Antibody edits on a molybdopterin synthase sulfur carrier subunit

The target site poses a mixed chemical problem. Arg12, Arg19 and Lys6 carry positive charge, Asp18 and Asp21 carry negative charge, and Phe8, Phe61 and Phe86 offer greasy aromatic surface. A binder has to answer both the charges and the grease. The target is the molybdopterin synthase sulfur carrier subunit from Candidatus Bipolaricaulota, a member of a family whose C-terminal Gly-Gly carries sulfur for molybdenum cofactor synthesis. All structures and outcomes here are computed, not measured: a model predicts each interface and scores how binding should change.

Target sequence: MKISVKLFGEFRAVVGADRLDLDLPEGTTCGEALRILAEREPVLGPLLFKEGRLREHLHVFVNGRNVAHLRGEATRLASGDAMTFFPPISGG

Starting antibody, heavy-chain and light-chain variable domains: VH: QVQLQQSGTELKKPGASVKISCKATGYTFTSYSIEWIKQRPGHGLEWIGEILPKKGNTNYNENFKGKATFTANTSSNTVYMQLSSLTSEDSAVYYCARSVGDIGLDYWGQGTLVTVSA VL: DIVMTQSQKFMSTSVGDRVSVTCKASQNVFYMLAWYQEKPGQSPKTLIYSGSNRASGVPDRFTGSASGTDFTLTITNVQSEDLAEYFCQQILFPPYTFGGGTKLEIK

Predicted structure:
């Protein structure tokens, strides 16, 4: 299944690109997708994960809905879904 | 430095098609998406969709599926938008613009006027 | 689709005045909002991105602010060259919709 990711802020800066496309196995969760993305773009790893866990301050959305109100990292993706994640706004 | 140069004014009859070009210079063409915007007098701006030139992946506003088709030629650093089955509702200025994540549309083409009349 | 509403289509002001252009999103778009200026006969250009950051070359009399889903572009010490149409756009969730625009006239 194909998932498109728009990159924001620090994530865009470290990757040097506006978008990334992922080809994922059917039934991949958003947590698994983020790990696959970090393997593809290693510079994102420290920004997405700390000690193997997804950073708590990260906003992650599937089709405009915050996964914190779904199944968290276990939220499943489907073909054509939009996964959006961005760094939190800092004071400024 | 960054420049998006669009093709010129188009005069078309209903039922025809038109293909608008947008040539990018001054940056790494494959690193940023190009978005297309429709502007009609009194109707503001409408997002048509986007193309990421690296692999040619597209995303269309549902309202423009079947109307607009994007392609890219990475050898010429040019994206194209084709509008099919033209009607008077397609008469507008069309912009291409470079998308940069959380900045939005930082550089815009000069616009291409399309006029559809019998 | 996220609806971006600019409730005032026309505004009239004078040189030296303060004016505020408003934009309301139909759902939370966080800080992912841009403001554009379209002067007569010119292509739009970015004024404000990420809700409050001025783009390069934009005078500091242009300020963006946000409260929830309500976004404001404030222009202080309005100048004659500020005659333009101002658009907001949410840039977080596709389709990346625009507000209807606000035309600012300078008396």
């Amino acid at each position: 299944m194909k998932i498109s990711v728009k990159l924001f802020g620090e994530f865009r800066a470290v990757v040097g690109a506006d978008r990334l496309d992922l080809d994922l196995p059917e039934g991949t969760t958003c947590g698994e997708a983020l790990r696959i993305l970090a393997e593809r773009e290693p510079v994102l790893g420290p920004l997405l994960f700390k000690e193997g866990r997804l950073r708590e301050h990260l906003h992650v959305f599937v089709n405009g809905r915050n996964v914190a109100h779904l199944r968290g990292e276990a939220t499943r993706l489907a073909s054509g879904d939009a996964m959006t994640f961005f760094p939190p706004i800092s004071g400024g | 430095q960054v420049q998006l140069q669009q093709s010129g004014t188009e005069l078309k009859k209903p039922g025809a098609s038109v293909k608008i070009s947008c040539k990018a210079t001054g940056y790494t063409f494959t690193s940023y998406s190009i978005e297309w915007i429709k502007q009609r007098p009194g109707h503001g701006l409408e997002w048509i969709g986007e193309i990421l030139p690296k692999k040619g992946n597209t995303n269309y506003n549902e309202n423009f599926k079947g109307k607009a088709t994007f392609t890219a030629n990475t050898s010429s650093n040019t994206v194209y938008m084709q509008l099919s089955s033209l009607t008077s509702e397609d008469s507008a200025v069309y912009y291409c613009a470079r998308s940069v994540g959380d900045i939005g549309l930082d550089y815009w083409g000069q616009g291409t006027l399309v006029t559809v009349s019998a | 689709d996220i609806v971006m509403t600019q409730s005032q289509k026309f505004m009239s002001t004078s040189v030296g005045d303060r004016v505020s252009v408003t934009c309301k999103a139909s759902q939370n778009v966080f800080y992912m909002l841009a403001w554009y200026q379209e002067k007569p006969g010119q292509s739009p250009k970015t004024l404000i991105y990420s809700g409050s950051n001025r783009a390069s070359g934009v005078p500091d009399r242009f300020t963006g602010s946000a409260s929830g889903t309500d976004f404001t572009l404030t222009i202080t010490n309005v100048q004659s060259e500020d005659l333009a149409e101002y658009f907001c756009q949410q840039i977080l969730f596709p389709p990346y919709t625009f507000g209807g625009g606000t035309k600012l006239e300078i008396k």

Numbers run sequentially along each chain shown. In the starting model, heavy-chain Glu35 and Glu50 pair with target Arg19, and heavy-chain Asp102 pairs with Arg12. Light-chain Phe30, Met32, Leu92 and Phe93 cover the aromatic patch. Each mutant below is compared with the parent sequence, meaning the best design so far.

1. The first mutant combines light-chain edits L92F and F93Y, and predicted affinity decreases sharply. In the parent sequence, Leu92 rests against target Phe8 and Phe86, while Phe93 covers Phe61, Gly64 and Thr84. The model cannot place the mutant reliably, so its new contacts are unknown. Added bulk at 92 and a polar hydroxyl at 93 may both suit this greasy pocket poorly. The parent sequence stays.

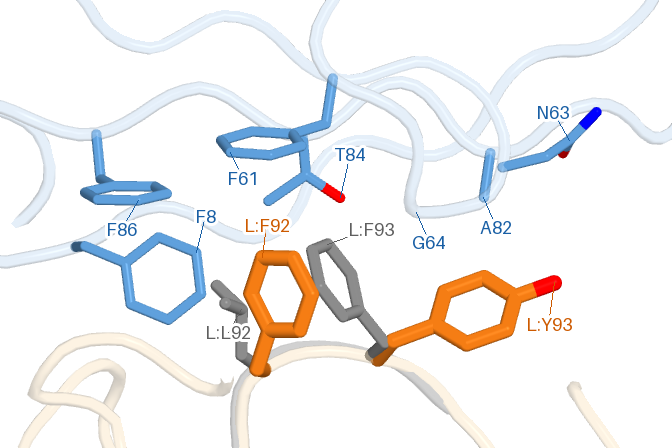
Light-chain L92F and F93Y near target Phe8, Phe61 and Phe86, with the mutant laid onto the earlier pose; old side chains are gray, new ones orange and target residues blue. The close-ups each come from a single predicted structure, whose polar contacts are dashed; the text counts only contacts that most of the models share.

2. Heavy-chain K55Y and G101S join light-chain F30Y and I91V, and together they are predicted to boost binding. Lys55 sits near target Arg40, a like charge; Tyr55 removes that and grazes Asp21. Ser101 adds side-chain hydrogen bonds near Leu7 and Asp18 and touches Lys6 and Phe8. Tyr30 keeps its hold on Phe61 and Phe86 and gains a hydrogen bond to His59, while Val91 retains the backbone hydrogen bond to Lys6. The gain probably reflects better polar matching, though no single edit can claim it. All four carry forward.

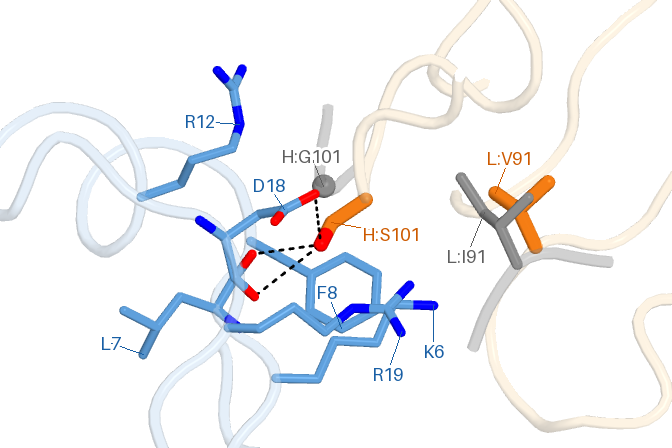
Heavy-chain G101S and light-chain I91V near target Lys6, Phe8 and Asp18.

3. Heavy-chain S33K and S101T come next, and the predicted effect is strongly negative. Ser33 only grazes target Arg19, whereas Ser101 makes hydrogen bonds around Leu7 and Asp18. No trustworthy arrangement emerges for the mutant. Lys33 would bring positive charge toward Arg19, a likely source of repulsion, but the share owed to Thr101 is unresolved. The parent sequence is unchanged.

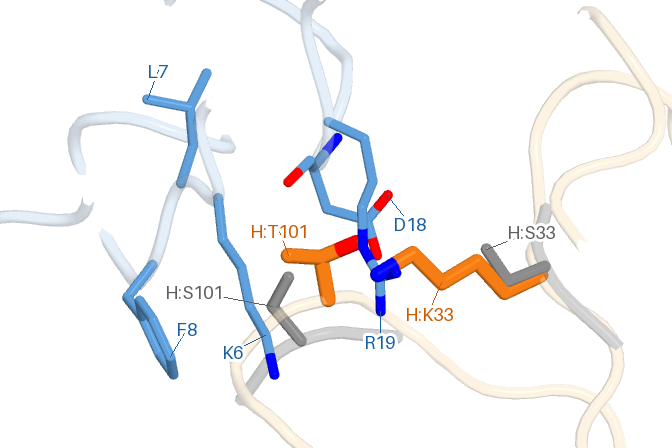
Heavy-chain S33K and S101T near target Asp18 and Arg19, with the mutant laid onto the earlier pose.

4. With heavy-chain N57G and S99N, the mutant is expected to bind less well, by a clear but not extreme margin. Asn57 has a hydrogen bond to target Asp21; Gly57, lacking a side chain, has no steady contact. Residue 99 grazes Asp18 and Arg19 before and after. Losing the polar group at 57 plausibly hurts, but the edits are not separated. Neither is kept.

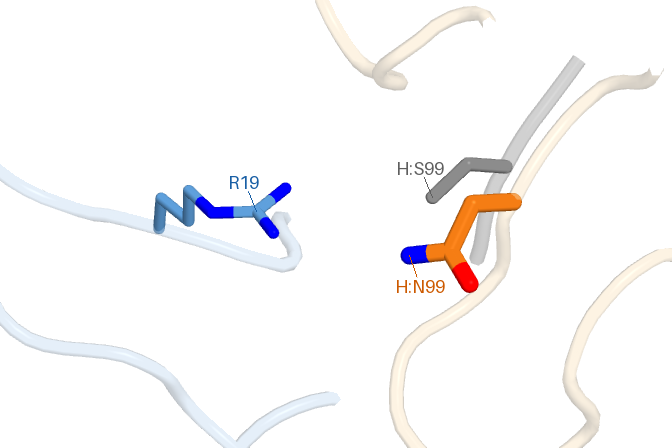
Heavy-chain S99N near target Arg19.

5. Heavy-chain S101K and light-chain S52F are made together, and predicted affinity falls steeply. Ser101 is a small residue nestled by target Lys6, Phe8 and Asp18, while light-chain Ser52 has no steady target contact. The mutant's interface is not modelled with confidence. A lysine at 101 would put positive charge close to Lys6, which may outweigh any attraction to Asp18. Both edits are dropped.

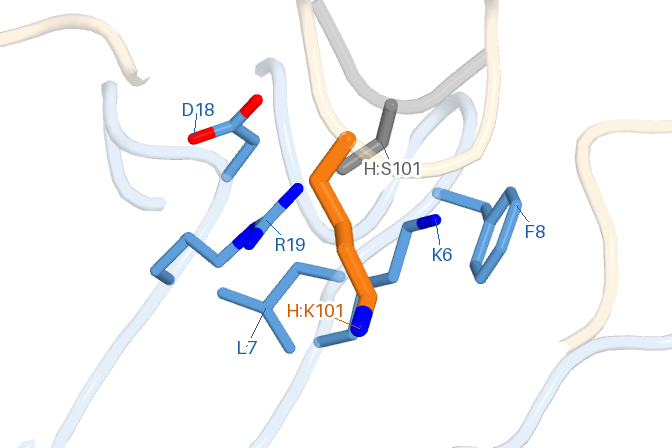
Heavy-chain S101K near target Lys6, Phe8 and Asp18, with the mutant laid onto the earlier pose.

6. Heavy-chain D102F pairs with light-chain Y96T, and the mutant is expected to hurt binding badly. Asp102 forms a salt bridge with target Arg12 and a hydrogen bond to the backbone of Gly9; Tyr96 hydrogen-bonds to Lys6. The new contacts cannot be read with confidence. Phenylalanine has no charge to pair with Arg12, a likely part of the loss. The parent sequence stands.

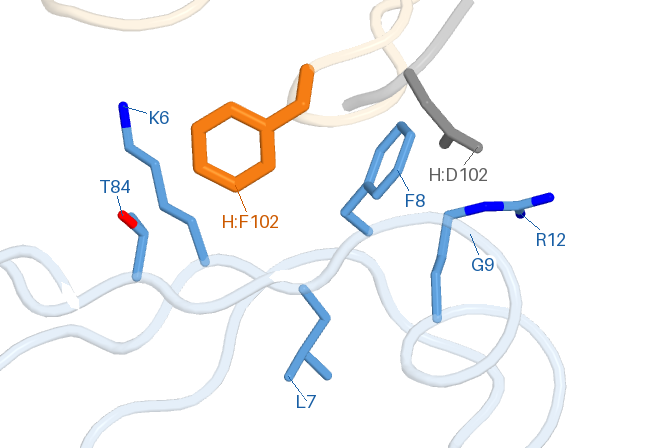
Heavy-chain D102F near target Phe8, Gly9 and Arg12.

7. This mutant carries heavy-chain L52T and D102S with light-chain Y31L and L92H; its predicted affinity decreases greatly. In the parent sequence, Leu52 lightly touches target Arg19, Asp102 pairs with Arg12, Tyr31 lies on Ile89, and Leu92 covers Phe8 and Phe86. The mutant's pose is too uncertain to interpret. Serine, like phenylalanine before it, cannot supply the charge that Arg12 meets at 102, but four edits blur the cause. None is retained.

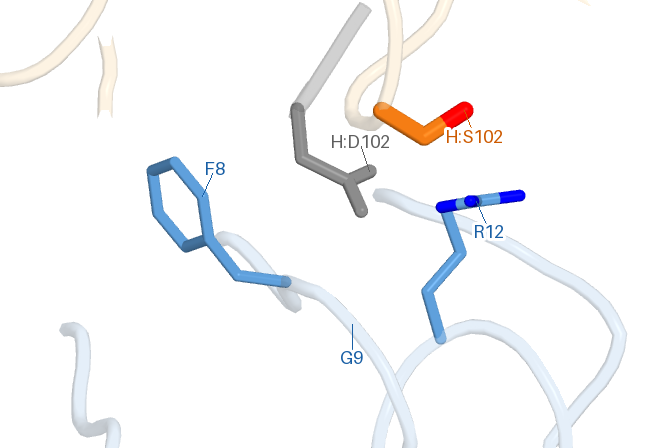
Heavy-chain D102S near target Phe8, Gly9 and Arg12, with the mutant laid onto the earlier pose.

8. Heavy-chain K54R and N57R are expected to help, with a plain gain. Residue 54 has no steady target contact as either lysine or arginine. At 57, the hydrogen bond from Asn57 to target Asp21 gives way to a salt bridge from Arg57, and neighboring Tyr55 now rests against Asp21 too. Opposite charge at 57 is the likeliest reason. Both edits join the parent sequence.

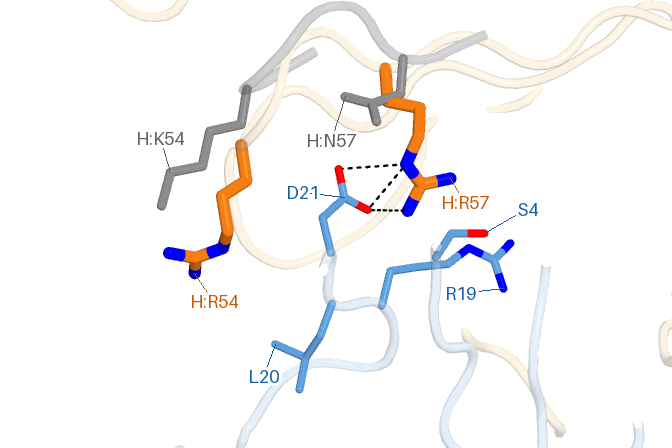
Heavy-chain K54R and N57R near target Arg19 and Asp21.

9. Heavy-chain Y32L, S99V and S101R combine with light-chain Y31I, and the mutant is predicted to diminish binding severely. Tyr32 and Ser99 make only light contact around target Asp18, Ser101 holds its hydrogen bonds near Leu7 and Asp18, and light-chain Tyr31 sits on Ile89. The mutant yields no dependable model. Arg101, like Lys101 earlier, would place positive charge near Lys6. The parent sequence continues.

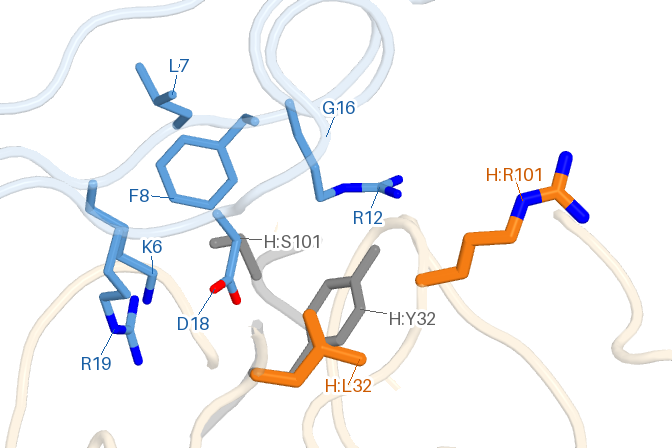
Heavy-chain Y32L and S101R near target Lys6, Phe8 and Asp18, with the mutant laid onto the earlier pose.

10. Heavy-chain I103T is tested with light-chain Y30F, L92V and Y96F, and the predicted effect is heavily negative. Phe30 still covers target Phe61 and Phe86 but gives up His59. Val92 still reaches Phe8 and Phe86 but loses a backbone hydrogen bond to Lys6, and Phe96 touches Lys6 without hydrogen-bonding to it. Thr103 loses a faint contact with Arg12. Fewer polar links to Lys6 may explain much of the drop, despite a regained salt bridge between heavy-chain Glu35 and Arg19. No edit is kept.

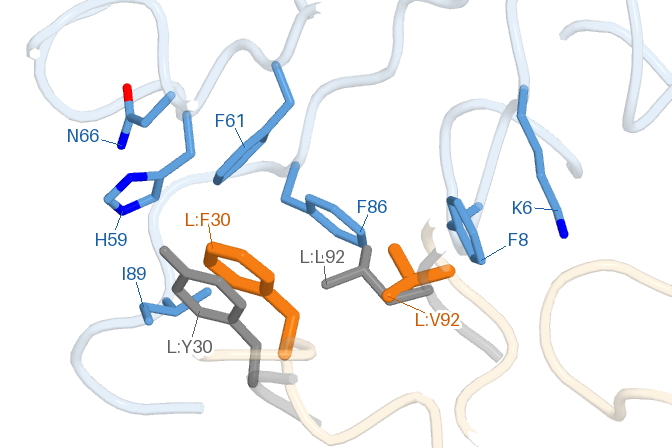
Light-chain Y30F and L92V near target Lys6, Phe8, Phe61 and Phe86.

11. Heavy-chain S33R and S101G together bring a large predicted loss of affinity. Ser33 grazes target Arg19, and Ser101 contacts Lys6 and Phe8 while hydrogen-bonding around Leu7 and Asp18. The model gives no firm contacts for the mutant. Arg33 would face like charge at Arg19, and Gly101 cannot make side-chain hydrogen bonds; either could contribute. The parent sequence remains.

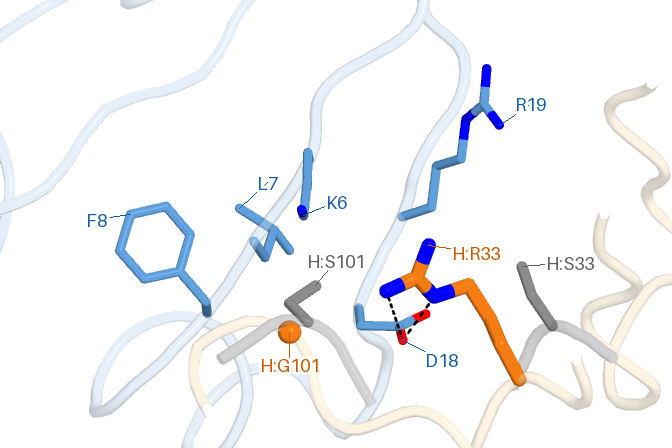
Heavy-chain S33R and S101G near target Lys6, Asp18 and Arg19.

12. In the mutant with heavy-chain V100Y and S101R, binding is again predicted to weaken drastically. Val100 lies against target Arg12, next to the hydrogen-bonding Ser101. The modelled complex is too unsure to show what replaces these contacts. Two larger side chains may crowd this stretch, and Arg101 again brings positive charge toward Lys6. Both edits are set aside.

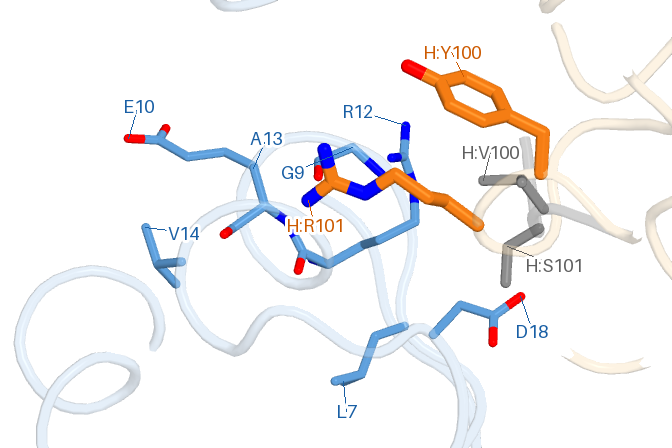
Heavy-chain V100Y and S101R near target Gly9, Arg12 and Asp18, with the mutant laid onto the earlier pose.

13. Heavy-chain S33G goes with light-chain Y30F, V91S and L92I, and predicted affinity drops a long way. Phe30 loses touch with target His59, while Ser91 keeps its backbone hydrogen bond to Lys6. Ile92 stays on Phe86 but gives up Phe8 and its own backbone hydrogen bond to Lys6. Gly33 loses a light touch on Arg19. Thinner cover of the aromatic patch is a plausible cause, even though heavy-chain Arg57 and Asp102 gain some contact. The parent sequence holds.

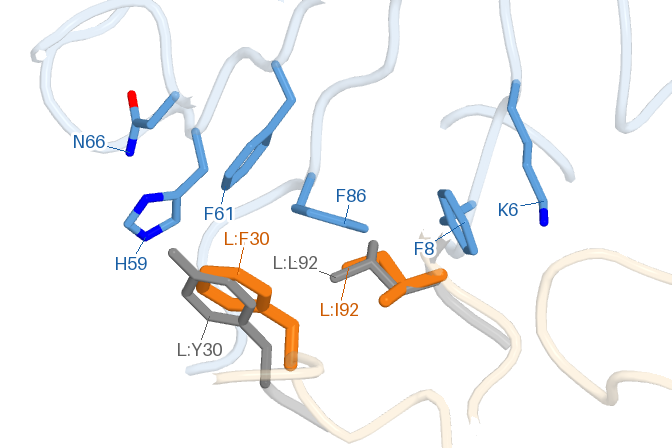
Light-chain Y30F and L92I near target Lys6, Phe8, Phe61 and Phe86.

14. Heavy-chain L52V and light-chain G51A are predicted to boost binding clearly. Val52 rests on target Arg19 just as Leu52 does, and residue 51 has no steady target contact in either form. Heavy-chain Tyr55 gains a hydrogen bond to the backbone of Asp21. The smaller side chain at 52 may let its neighbors settle better, but the contacts do not settle which edit matters. Both are carried forward.

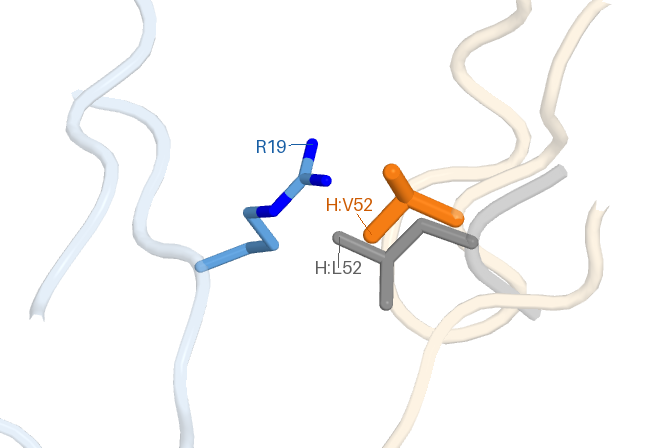
Heavy-chain L52V near target Arg19.

15. Heavy-chain S33T, R57T and I103W are combined with light-chain F93L, and the mutant is expected to bind far less well. Thr57 only grazes target Asp21, where Arg57 has a salt bridge; Leu93 keeps Gly64 but loses Phe61. Residues 33 and 103 make faint contacts throughout. Tyr55 also loses its hydrogen bond to Asp21. The missing charge at 57 and missing aromatic ring at 93 are both reasonable suspects. The parent sequence stays in place.

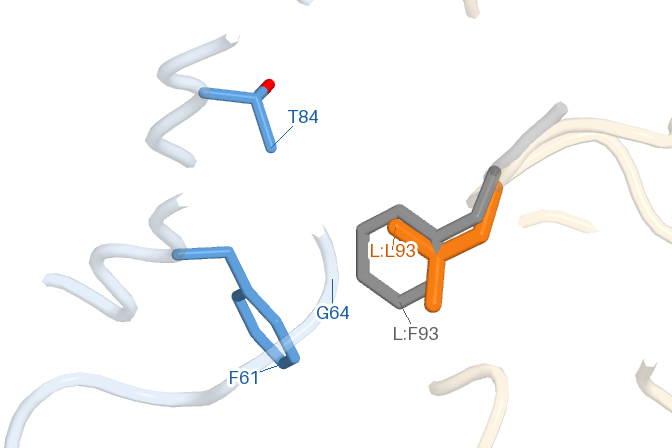
Light-chain F93L near target Phe61, Gly64 and Thr84.

16. Heavy-chain S101A and light-chain M32L give a plain predicted decrease. Ala101 still touches target Lys6, Phe8 and Asp18 and keeps its backbone hydrogen bond to Asp18, but the side-chain hydrogen bond to the backbone of Leu7 disappears. Leu32 covers Phe8 and Phe86 as Met32 does. The lost hydroxyl is the likelier cause, though the edits are not tested apart. Neither is adopted.

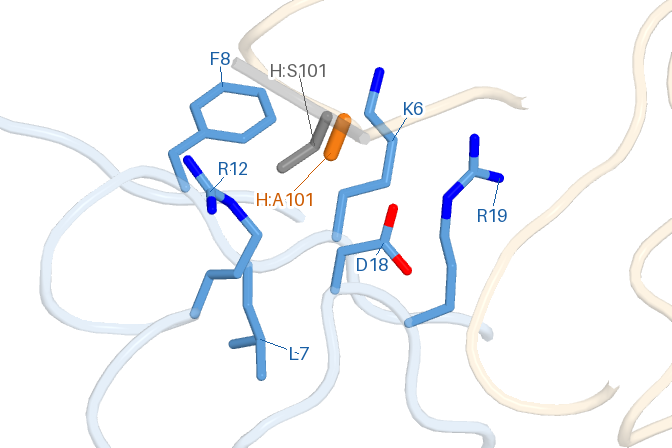
Heavy-chain S101A near target Lys6, Leu7, Phe8 and Asp18.

The best design is therefore the parent sequence from mutant 14. It carries heavy-chain L52V, K54R, K55Y, N57R and G101S with light-chain F30Y, G51A and I91V, and its predicted affinity is far above that of the starting antibody.

Best design, heavy-chain and light-chain variable domains: VH: QVQLQQSGTELKKPGASVKISCKATGYTFTSYSIEWIKQRPGHGLEWIGEIVPRYGRTNYNENFKGKATFTANTSSNTVYMQLSSLTSEDSAVYYCARSVSDIGLDYWGQGTLVTVSA VL: DIVMTQSQKFMSTSVGDRVSVTCKASQNVYYMLAWYQEKPGQSPKTLIYSASNRASGVPDRFTGSASGTDFTLTITNVQSEDLAEYFCQQVLFPPYTFGGGTKLEIK

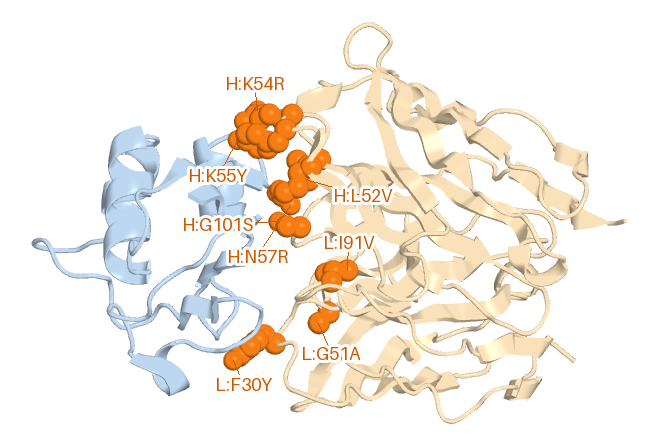
The whole final complex, with the target pale blue, the binder pale orange and side chains that differ from the start shown as orange spheres.

What this target wants, as far as the predictions go, is charge at the edges and grease in the middle. They favor an acid at heavy-chain 102 to meet Arg12; both replacements tried there come with large losses. They favor arginine at heavy-chain 57 to meet Asp21, with tyrosine at 55 beside it and a small greasy residue at 52 against Arg19. At heavy-chain 101 they favor serine, small and able to hydrogen-bond; every replacement loses ground, and lysine and arginine do so badly. On the light chain, they favor leucine at 92 and phenylalanine at 93 over the aromatic patch, and tyrosine at 96 for Lys6. Tyrosine at 30 also looks favorable, and 91 needs mainly its backbone. The predictions advise against positive charge at heavy-chain 33 or 101, close to Arg19 and Lys6. Most of these edits were made in company, so each lesson about a single position is a lead to test alone, not a settled rule.